# Minibinder variants against 16S rRNA aminocarboxypropyltransferase

The target was 16S rRNA aminocarboxypropyltransferase.

Target sequence: MIRLYAFRDNSCDPRKCTVKRMEKWEMVRVVDSLDRIPRSSLILDPTAEQALSPADRGIPSITALDCSWEVLDTRTIKRWPTRRALPYLVAANPVNFGRPLRLTSVEAFAAALYILGEEDQARQVLSKFNWGLHFLELNAEPLGEYAAAKNSAEVVEIQSYYL

Starting binder sequence: NRGVRITLRMAEETIQKHRELRAFAAAGRLDDAQVKLDQMKEGHAAVKARAPKIDDEDVHTFFQFLGKFVEVTQMRLARKIAEAQ

A model of the two together, with the target as the first chain:
Amino acid sequence: MIRLYAFRDNSCDPRKCTVKRMEKWEMVRVVDSLDRIPRSSLILDPTAEQALSPADRGIPSITALDCSWEVLDTRTIKRWPTRRALPYLVAANPVNFGRPLRLTSVEAFAAALYILGEEDQARQVLSKFNWGLHFLELNAEPLGEYAAAKNSAEVVEIQSYYL
Amino acid sequence: NRGVRITLRMAEETIQKHRELRAFAAAGRLDDAQVKLDQMKEGHAAVKARAPKIDDEDVHTFFQFLGKFVEVTQMRLARKIAEAQ
């Protein structure tokens, strides 16, 4: 299993925040300071130039940044050398369904876990949301191909079929 | 509530057709995949006939999801068919 961290500033509605629900089930460690995120963590950064791929397997943890527009200063994020963008996927949650590149945190974690070979963990975190496992079914074809890719370049090639 | 359970089961059965659709598409059997898409549309229509009459948040959530799920599946299958020609 891969350790999950989330940084957030409490601006979102707790009843709708997928990170708070994951925290309730002890599936993610929520932190209020960037200093609490290990330097070895893989940062899910939508502005990263390198796509997440199976070449990233073996990393000890994954971090999502929920308030990233306030803390995604390029100098601040340089503290974490492993930064990856998720490849193209379709959101399944009822608020953002059908919007490209706007996954909830739990969807982002599940996609990353799946690509990194942790399919059972991806299903476990999604199981706490009644729409959650349908995210994997909706994206089953691209996720399966991303998870079978050799590296980031192959992931980028694959995503072009789904754009 | 029995009406809720029946409606959620209908939605789940419709989503299961997607697994069959993917299997056919992966085998290059695109006509068979299209049959499964048509069955998904029928399942969506059956849920649509029930869901607005049921005051249940899970039913409403799955109904909205199912409509978009069918739409995305149709778009992806149409692309595969065009690429095969």
């Amino acid at each position: 299993m891969i350790r999950l961290y989330a940084f957030r500033d409490n601006s979102c509605d707790p009843r709708k925040c997928t990170v708070k629900r994951m925290e309730k089930w002890e599936m993610v460690r929520v932190v209020d300071s960037l200093d609490r995120i290990p330097r070895s963590s893989l940062i899910l950064d939508p502005t990263a130039e390198q796509a997440l791929s199976p070449a990233d397997r073996g990393i000890p943890s994954i971090t999502a940044l929920d308030c990233s527009w306030e803390v995604l200063d390029t100098r601040t994020i340089k503290r974490w050398p492993t930064r990856r963008a998720l490849p193209y996927l379709v959101a399944a949650n009822p608020v953002n369904f059908g919007r490209p590149l706007r996954l909830t945190s739990v969807e982002a974690f599940a996609a990353a876990l799946y690509i990194l070979g942790e399919e059972d963990q991806a299903r476990q975190v999604l199981s706490k949301f009644n729409w959650g496992l349908h995210f994997l079914e909706l994206n089953a074809e691209p996720l399966g191909e991303y998870a079978a890719a050799k590296n980031s370049a192959e992931v980028v090639e694959i995503q072009s079929y789904y754009l | 509530n029995r009406g809720v359970r029946i409606t959620l089961r209908m939605a789940e059965e419709t989503i299961q057709k997607h697994r069959e659709l993917r299997a056919f598409a992966a085998a290059g059997r695109l006509d068979d995949a299209q049959v499964k898409l048509d069955q998904m549309k029928e399942g969506h229509a059956a849920v649509k006939a029930r869901a607005p009459k049921i005051d249940d948040e899970d039913v409403h959530t799955f109904f909205q999801f199912l409509g978009k799920f069918v739409e995305v599946t149709q778009m992806r299958l149409a692309r595969k068919i065009a690429e095969a020609q």

All structures and effects on binding were predicted computationally rather than measured.

## Variant 1

Under R19→Y, the binder's predicted affinity moved downward from that of the starting design, which remained the reference. R19, on binder helix 1, had lain against target E137 and formed a salt bridge with it. Tyrosine cannot supply that positive charge, a plausible reason for the decline, although the variant could not be placed reliably on the target.

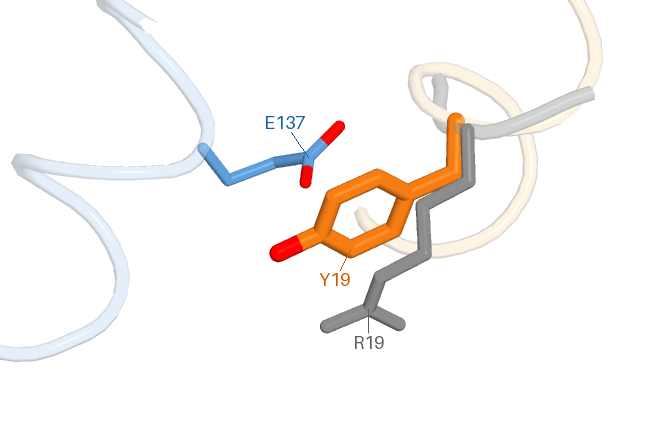
R19→Y near target E137, overlaid on the reference pose, with the old side chain gray, the new one orange and target residues blue. Throughout, dashed lines are the polar contacts of just the one model drawn; some don't hold up in repeat predictions, and the text doesn't count them.

## Variant 2

Next to the reference, the variant with I15→V, R19→T, R22→K and F65→I was predicted to bind far worse. On binder helix 1, I15 had touched target H134, while R19 and R22 paired with target E137. F65, on helix 3, had rested against target A92, F97 and H134. No dependable pose emerged. Smaller hydrophobic side chains and the lost charge at position 19 may both have contributed.

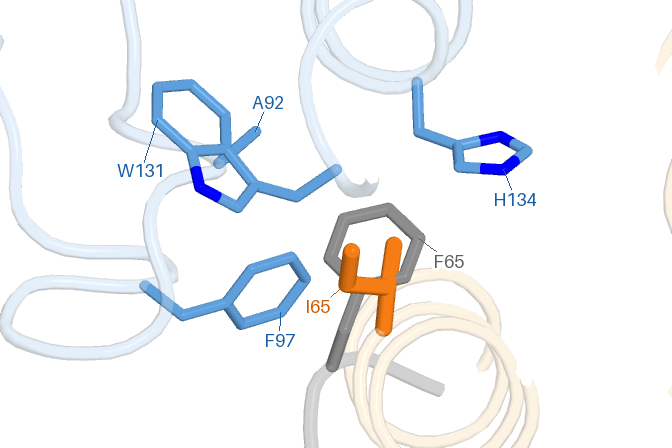
F65→I beside target A92, F97, W131 and H134.

## Variant 3

The modelled interaction between the target and the variant with I15→E, K68→L, R79→K and K80→R suffered. Glutamate put a negative charge where binder I15 had met target H134, possibly too near the acidic E137. On helix 3, K68 had leaned on target F97, R79 had hydrogen-bonded to the target's Y161 backbone, and K80 had paired with target E141. The new arrangement was uncertain, and no substitution could be singled out.

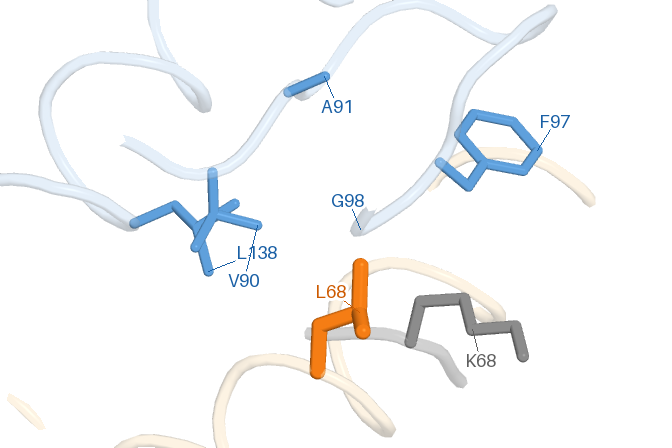
K68→L among target V90, A91, F97, G98 and L138.

## Variant 4

In the predictions, E12→K, I15→V, K68→M and R79→L together appeared to compromise binding severely. The first reversed the charge of a binder residue that had hydrogen-bonded to target H134, and the second shortened another H134 partner. Methionine might have preserved contact with target F97, but a leucine side chain could not replace the hydrogen bond from binder R79 to the target's Y161 backbone. Without a trustworthy pose, these remained chemical inferences.

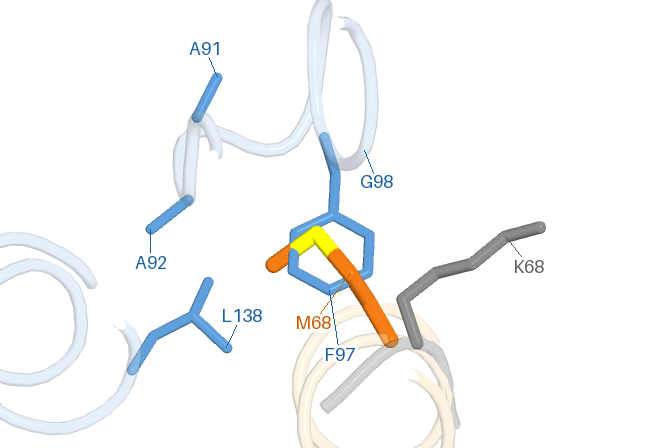
K68→M on the reference pose, near target A91, F97, G98 and L138.

## Variant 5

Under E12→N, R22→K, F65→Y and R76→L, computed affinity fell steeply. Leucine removed the group through which binder R76 had hydrogen-bonded to the target's L138 backbone. Tyrosine added a hydroxyl near target A92, F97 and H134, where burying it could be costly. The helix 1 substitutions altered polar partners of target H134 and E137. The binder's placement was unresolved, as was each substitution's share of the loss.

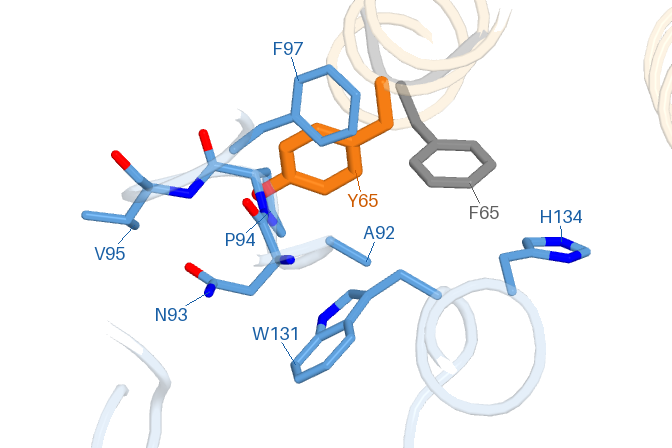
F65→Y on the reference pose, with target A92, P94, F97, W131 and H134.

## Variant 6

Compared with the reference, the variant carrying D58→I, F62→M, R76→A and K80→R was expected to bind much more weakly. All lay on binder helix 3. D58 had only grazed target N130, F62 had covered target N130 and H134, and position 80 kept the charge that had paired with target E141. Alanine gave up the hydrogen bond from binder R76 to the target's L138 backbone, one possible cause, though no reliable pose supported it.

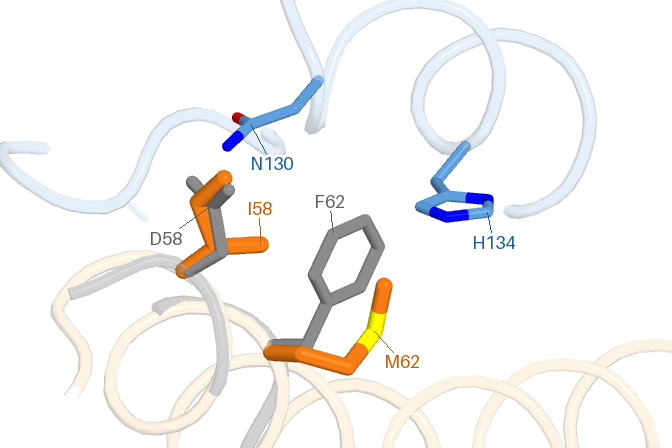
F62→M and D58→I on the reference pose, beside target N130 and H134.

## Variant 7

With T61→R, F62→E, Q64→R and K68→L, the predicted interaction benefited greatly. All four helix 3 substitutions were carried forward in the new reference.

Binder T61 had touched target P94, whereas R61 lay along target N130 and W131 and hydrogen-bonded to the N130 backbone. Binder E62 replaced aromatic packing with a hydrogen bond to target H134. Q64 had lacked a steady partner, but R64 reached target F97. L68 kept the lysine's contact with F97 and added target G98 and L138, suggesting that this largely nonpolar patch suited an uncharged side chain.

The binder also shifted. Its R76 gained packing against target P142 and Y162, while I15 left target H134 and H18 left target E137. The gain belonged to the set as a whole, and K68→L had already appeared, in different company, in the lower-ranked variant 3.

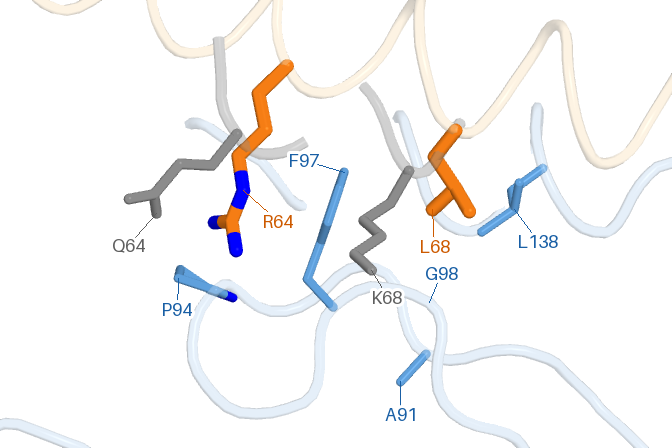
K68→L and Q64→R with target A91, P94, F97, G98 and L138.

## Variant 8

As modelled, R61→T, R64→M, F65→A and R76→G appeared to weaken binding sharply. The binder lost the arginines that had met target N130 and W131 (R61), F97 (R64), and L138, E141, P142 and Y162 (R76). Alanine removed the ring that had rested on target H134 and L138, and glycine may also have destabilized helix 3. The pose was uncertain, but stripping so much of the contact face probably explained the drop.

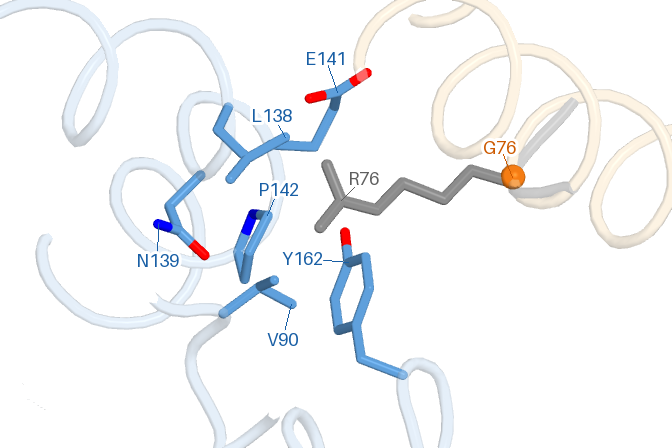
R76→G on the reference pose, near target L138, E141, P142 and Y162.

## Variant 9

Under R64→L, V72→W, R79→T and E83→V, predicted affinity moved far downward. Binder V72 had sat against target L138, where tryptophan may have been too bulky. Threonine was probably too short to reproduce the hydrogen bonds from binder R79 to the target backbone at S160, Y161 and L163. Binder R64 had contacted target F97, while E83 had merely brushed target Y161. No credible pose was available to distinguish these effects.

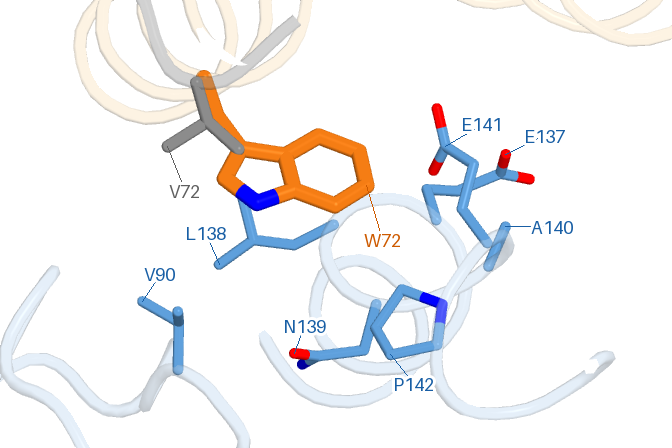
V72→W on the reference pose, among target V90, E137, L138 and P142.

## Variant 10

Next to the reference, the variant with H18→N, R19→N, R64→V and F69→H was computed to bind far worse. Binder H18 had hydrogen-bonded to target E141, and R19 had formed a salt bridge with target E137 that neutral asparagine could not make. Valine shortened a partner of target F97, and histidine put a more polar ring where binder F69 had met target E137 and L138. Any of these could have mattered, and the new contacts could not be assigned.

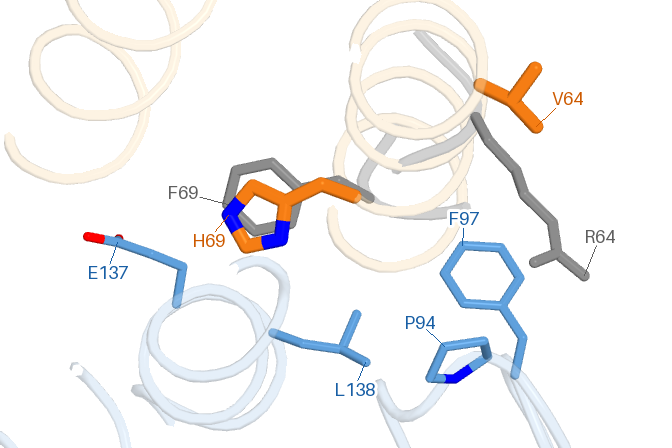
F69→H and R64→V on the reference pose, with target P94, F97, E137 and L138.

## Variant 11

The modelled interaction between the target and the R64→V variant suffered badly. Valine still lay against target F97, and the binder even gained contacts, from R61 to target H134 and from F65 to target F97. The contacts therefore did not explain the loss. Arginine's long chain and flat, charged tip may engage an aromatic ring better, and valine's β-branched side chain is also less favorable in a helix.

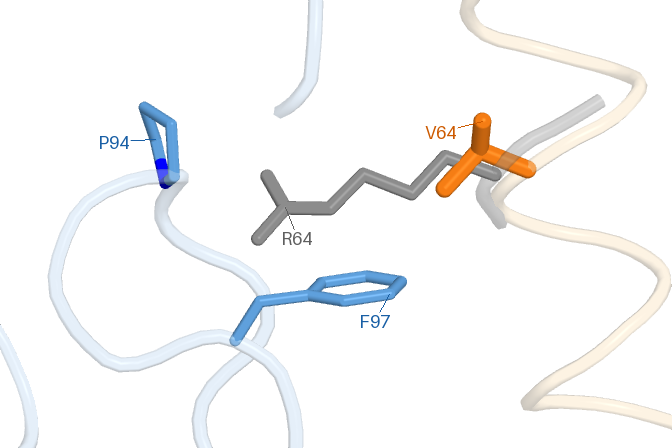
R64→V beside target P94 and F97.

## Variant 12

By prediction, F69→T appeared to compromise binding heavily. The binder's phenylalanine had spanned target E137 and L138, whereas threonine scarcely reached L138. Nearby, binder F65 traded target L138 for E137, H18 moved its hydrogen bond from target E141 to E137, and R19 gained packing on E137. Binder R76 lost its salt bridge to target E141. A large hydrophobic side chain at position 69 thus seemed important for covering target L138 and holding the neighboring contacts in place.

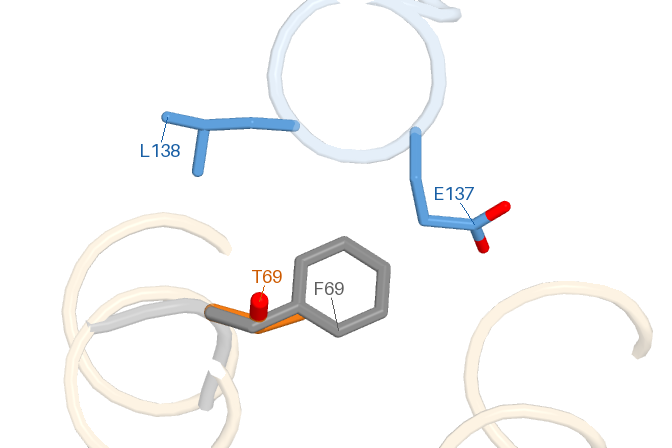
F69→T beside target E137 and L138.

## Variant 13

Under R64→L, expected affinity moved downward, though less than with valine. Leucine made only glancing contact with target F97, against which the arginine had packed. Valine had kept that contact yet fared worse, so contact alone did not set the order. Leucine's greater ease in a helix may have softened the loss, while neither replacement offered arginine's reach or a positive charge to attract the ring.

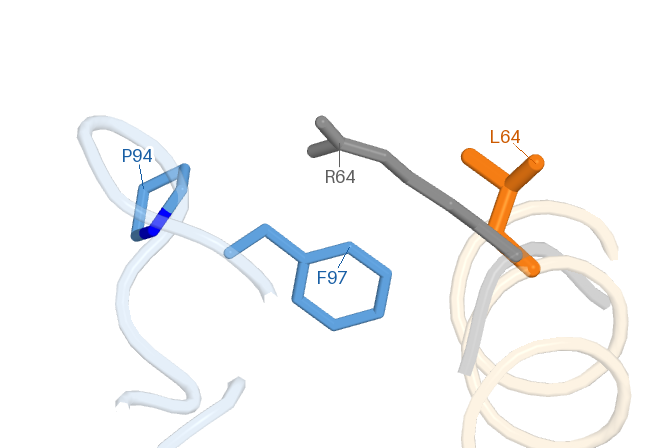
R64→L beside target P94 and F97.

## Variant 14

Next to the reference, the L21→Y variant was predicted to bind better, and it became the new reference. L21, on binder helix 1, had made no consistent contact, whereas the longer tyrosine lay against target E141. That glutamate also changed partners, losing a hydrogen bond from binder H18 and exchanging a salt bridge with R76 for one with K80. Binder F65 gained contact with target E137. The benefit may have come from the ring's added surface, this rearrangement, or both.

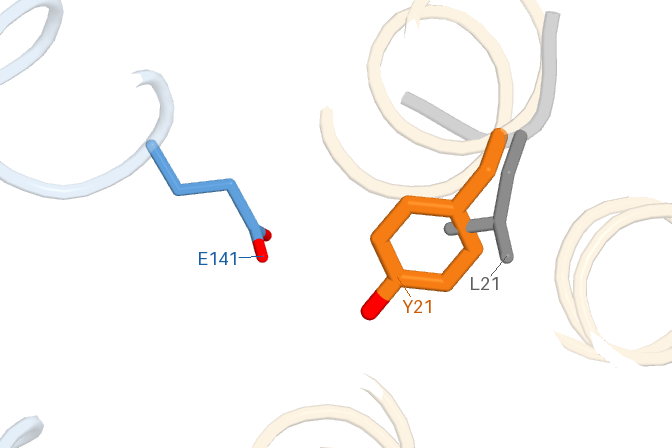
L21→Y beside target E141.

## Variant 15

With Y21→H, F65→S, L68→F and V72→I, the computed interaction suffered greatly. Serine removed the binder ring that had covered target H134, E137 and L138. Phenylalanine and isoleucine added bulk at positions already touching target L138, while histidine offered target E141 a smaller ring. A cavity next to a crowded patch was a plausible cause, but the variant had no well-defined pose in which to check it.

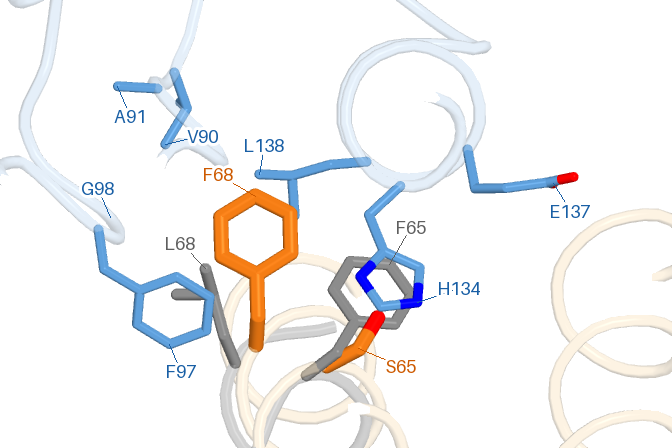
L68→F and F65→S on the reference pose, with target F97, G98, H134, E137 and L138.

## Variant 16

In the predictions, R2→P, R79→K, I81→K and E83→R appeared roughly neutral for binding, and they were not carried forward. Binder positions 2 and 81 had no stable target contact before or after. K79 kept the arginine's hydrogen bond to the target's L163 backbone but lost those to S160 and Y161. Packing against target Y161 passed from binder position 79 to R83, where glutamate had hardly touched it. The changes may have offset each other, or these contacts may have contributed little.

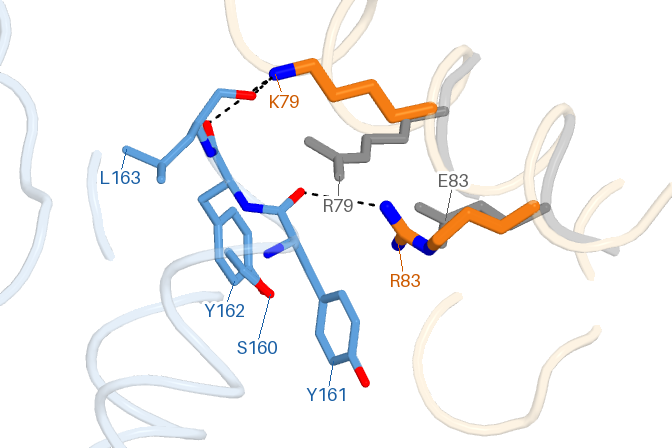
R79→K and E83→R with target S160, Y161, Y162 and L163.

## Variant 17

Under Y21→F, R22→K, L68→R and F69→K, predicted affinity dropped a long way. Binder L68 had rested on target F97, G98 and L138, and F69 on target E137 and L138, so placing charges at both positions probably disrupted hydrophobic packing. The helix 1 substitutions were chemically milder, removing a hydroxyl near target E141 and shortening a partner of target A140 and E141. The pose was too uncertain to apportion the loss.

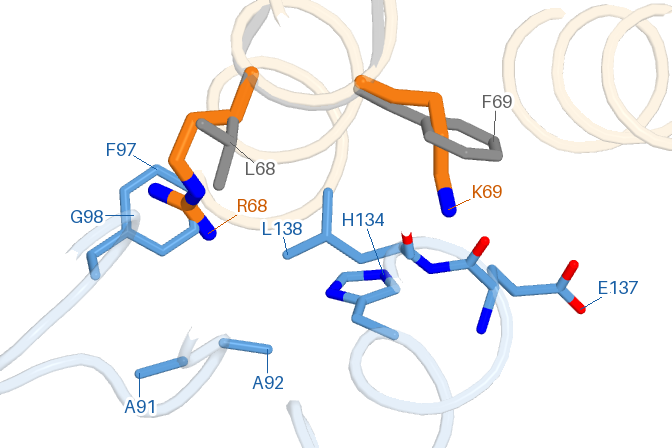
L68→R and F69→K on the reference pose, near target F97, G98, H134, E137 and L138.

## The best design and what the predictions favored

Variant 14 ranked best overall, with a confidently modelled interface and far better predicted binding than the start. It carried L21→Y, T61→R, F62→E, Q64→R and K68→L.

Final binder sequence: NRGVRITLRMAEETIQKHREYRAFAAAGRLDDAQVKLDQMKEGHAAVKARAPKIDDEDVHREFRFLGLFVEVTQMRLARKIAEAQ

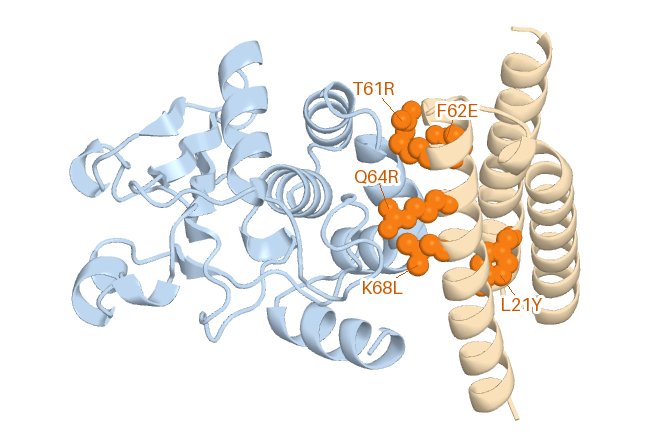
The final complex, with the target pale blue, the binder pale orange and side chains that differ from the start shown as orange spheres.

The predictions favored a hydrophobic strip on binder helix 3, with F65, L68, F69 and V72 gathered around target L138 and extending toward F97 and H134. Single substitutions gave the firmest evidence: phenylalanine outranked threonine at binder position 69, arginine outranked valine and leucine at 64 beside target F97, and tyrosine outranked leucine at 21 beside target E141.

Around that strip, the favored binder used polar side chains, with R61 at target N130 and W131, E62 at H134, R76 at the L138 backbone, R22 and K80 at E141, and R79 at the end of the target chain. These positions were varied only in combination, and lysine was tolerated at 79 in a variant that also carried R83.

The predictions disfavored shrinking binder F69, making position 64 aliphatic and, in the starting design, replacing R19 with tyrosine. Every combination that replaced F65 or R76, enlarged V72, or put new charges into the hydrophobic strip also ranked far lower, although those effects were never isolated.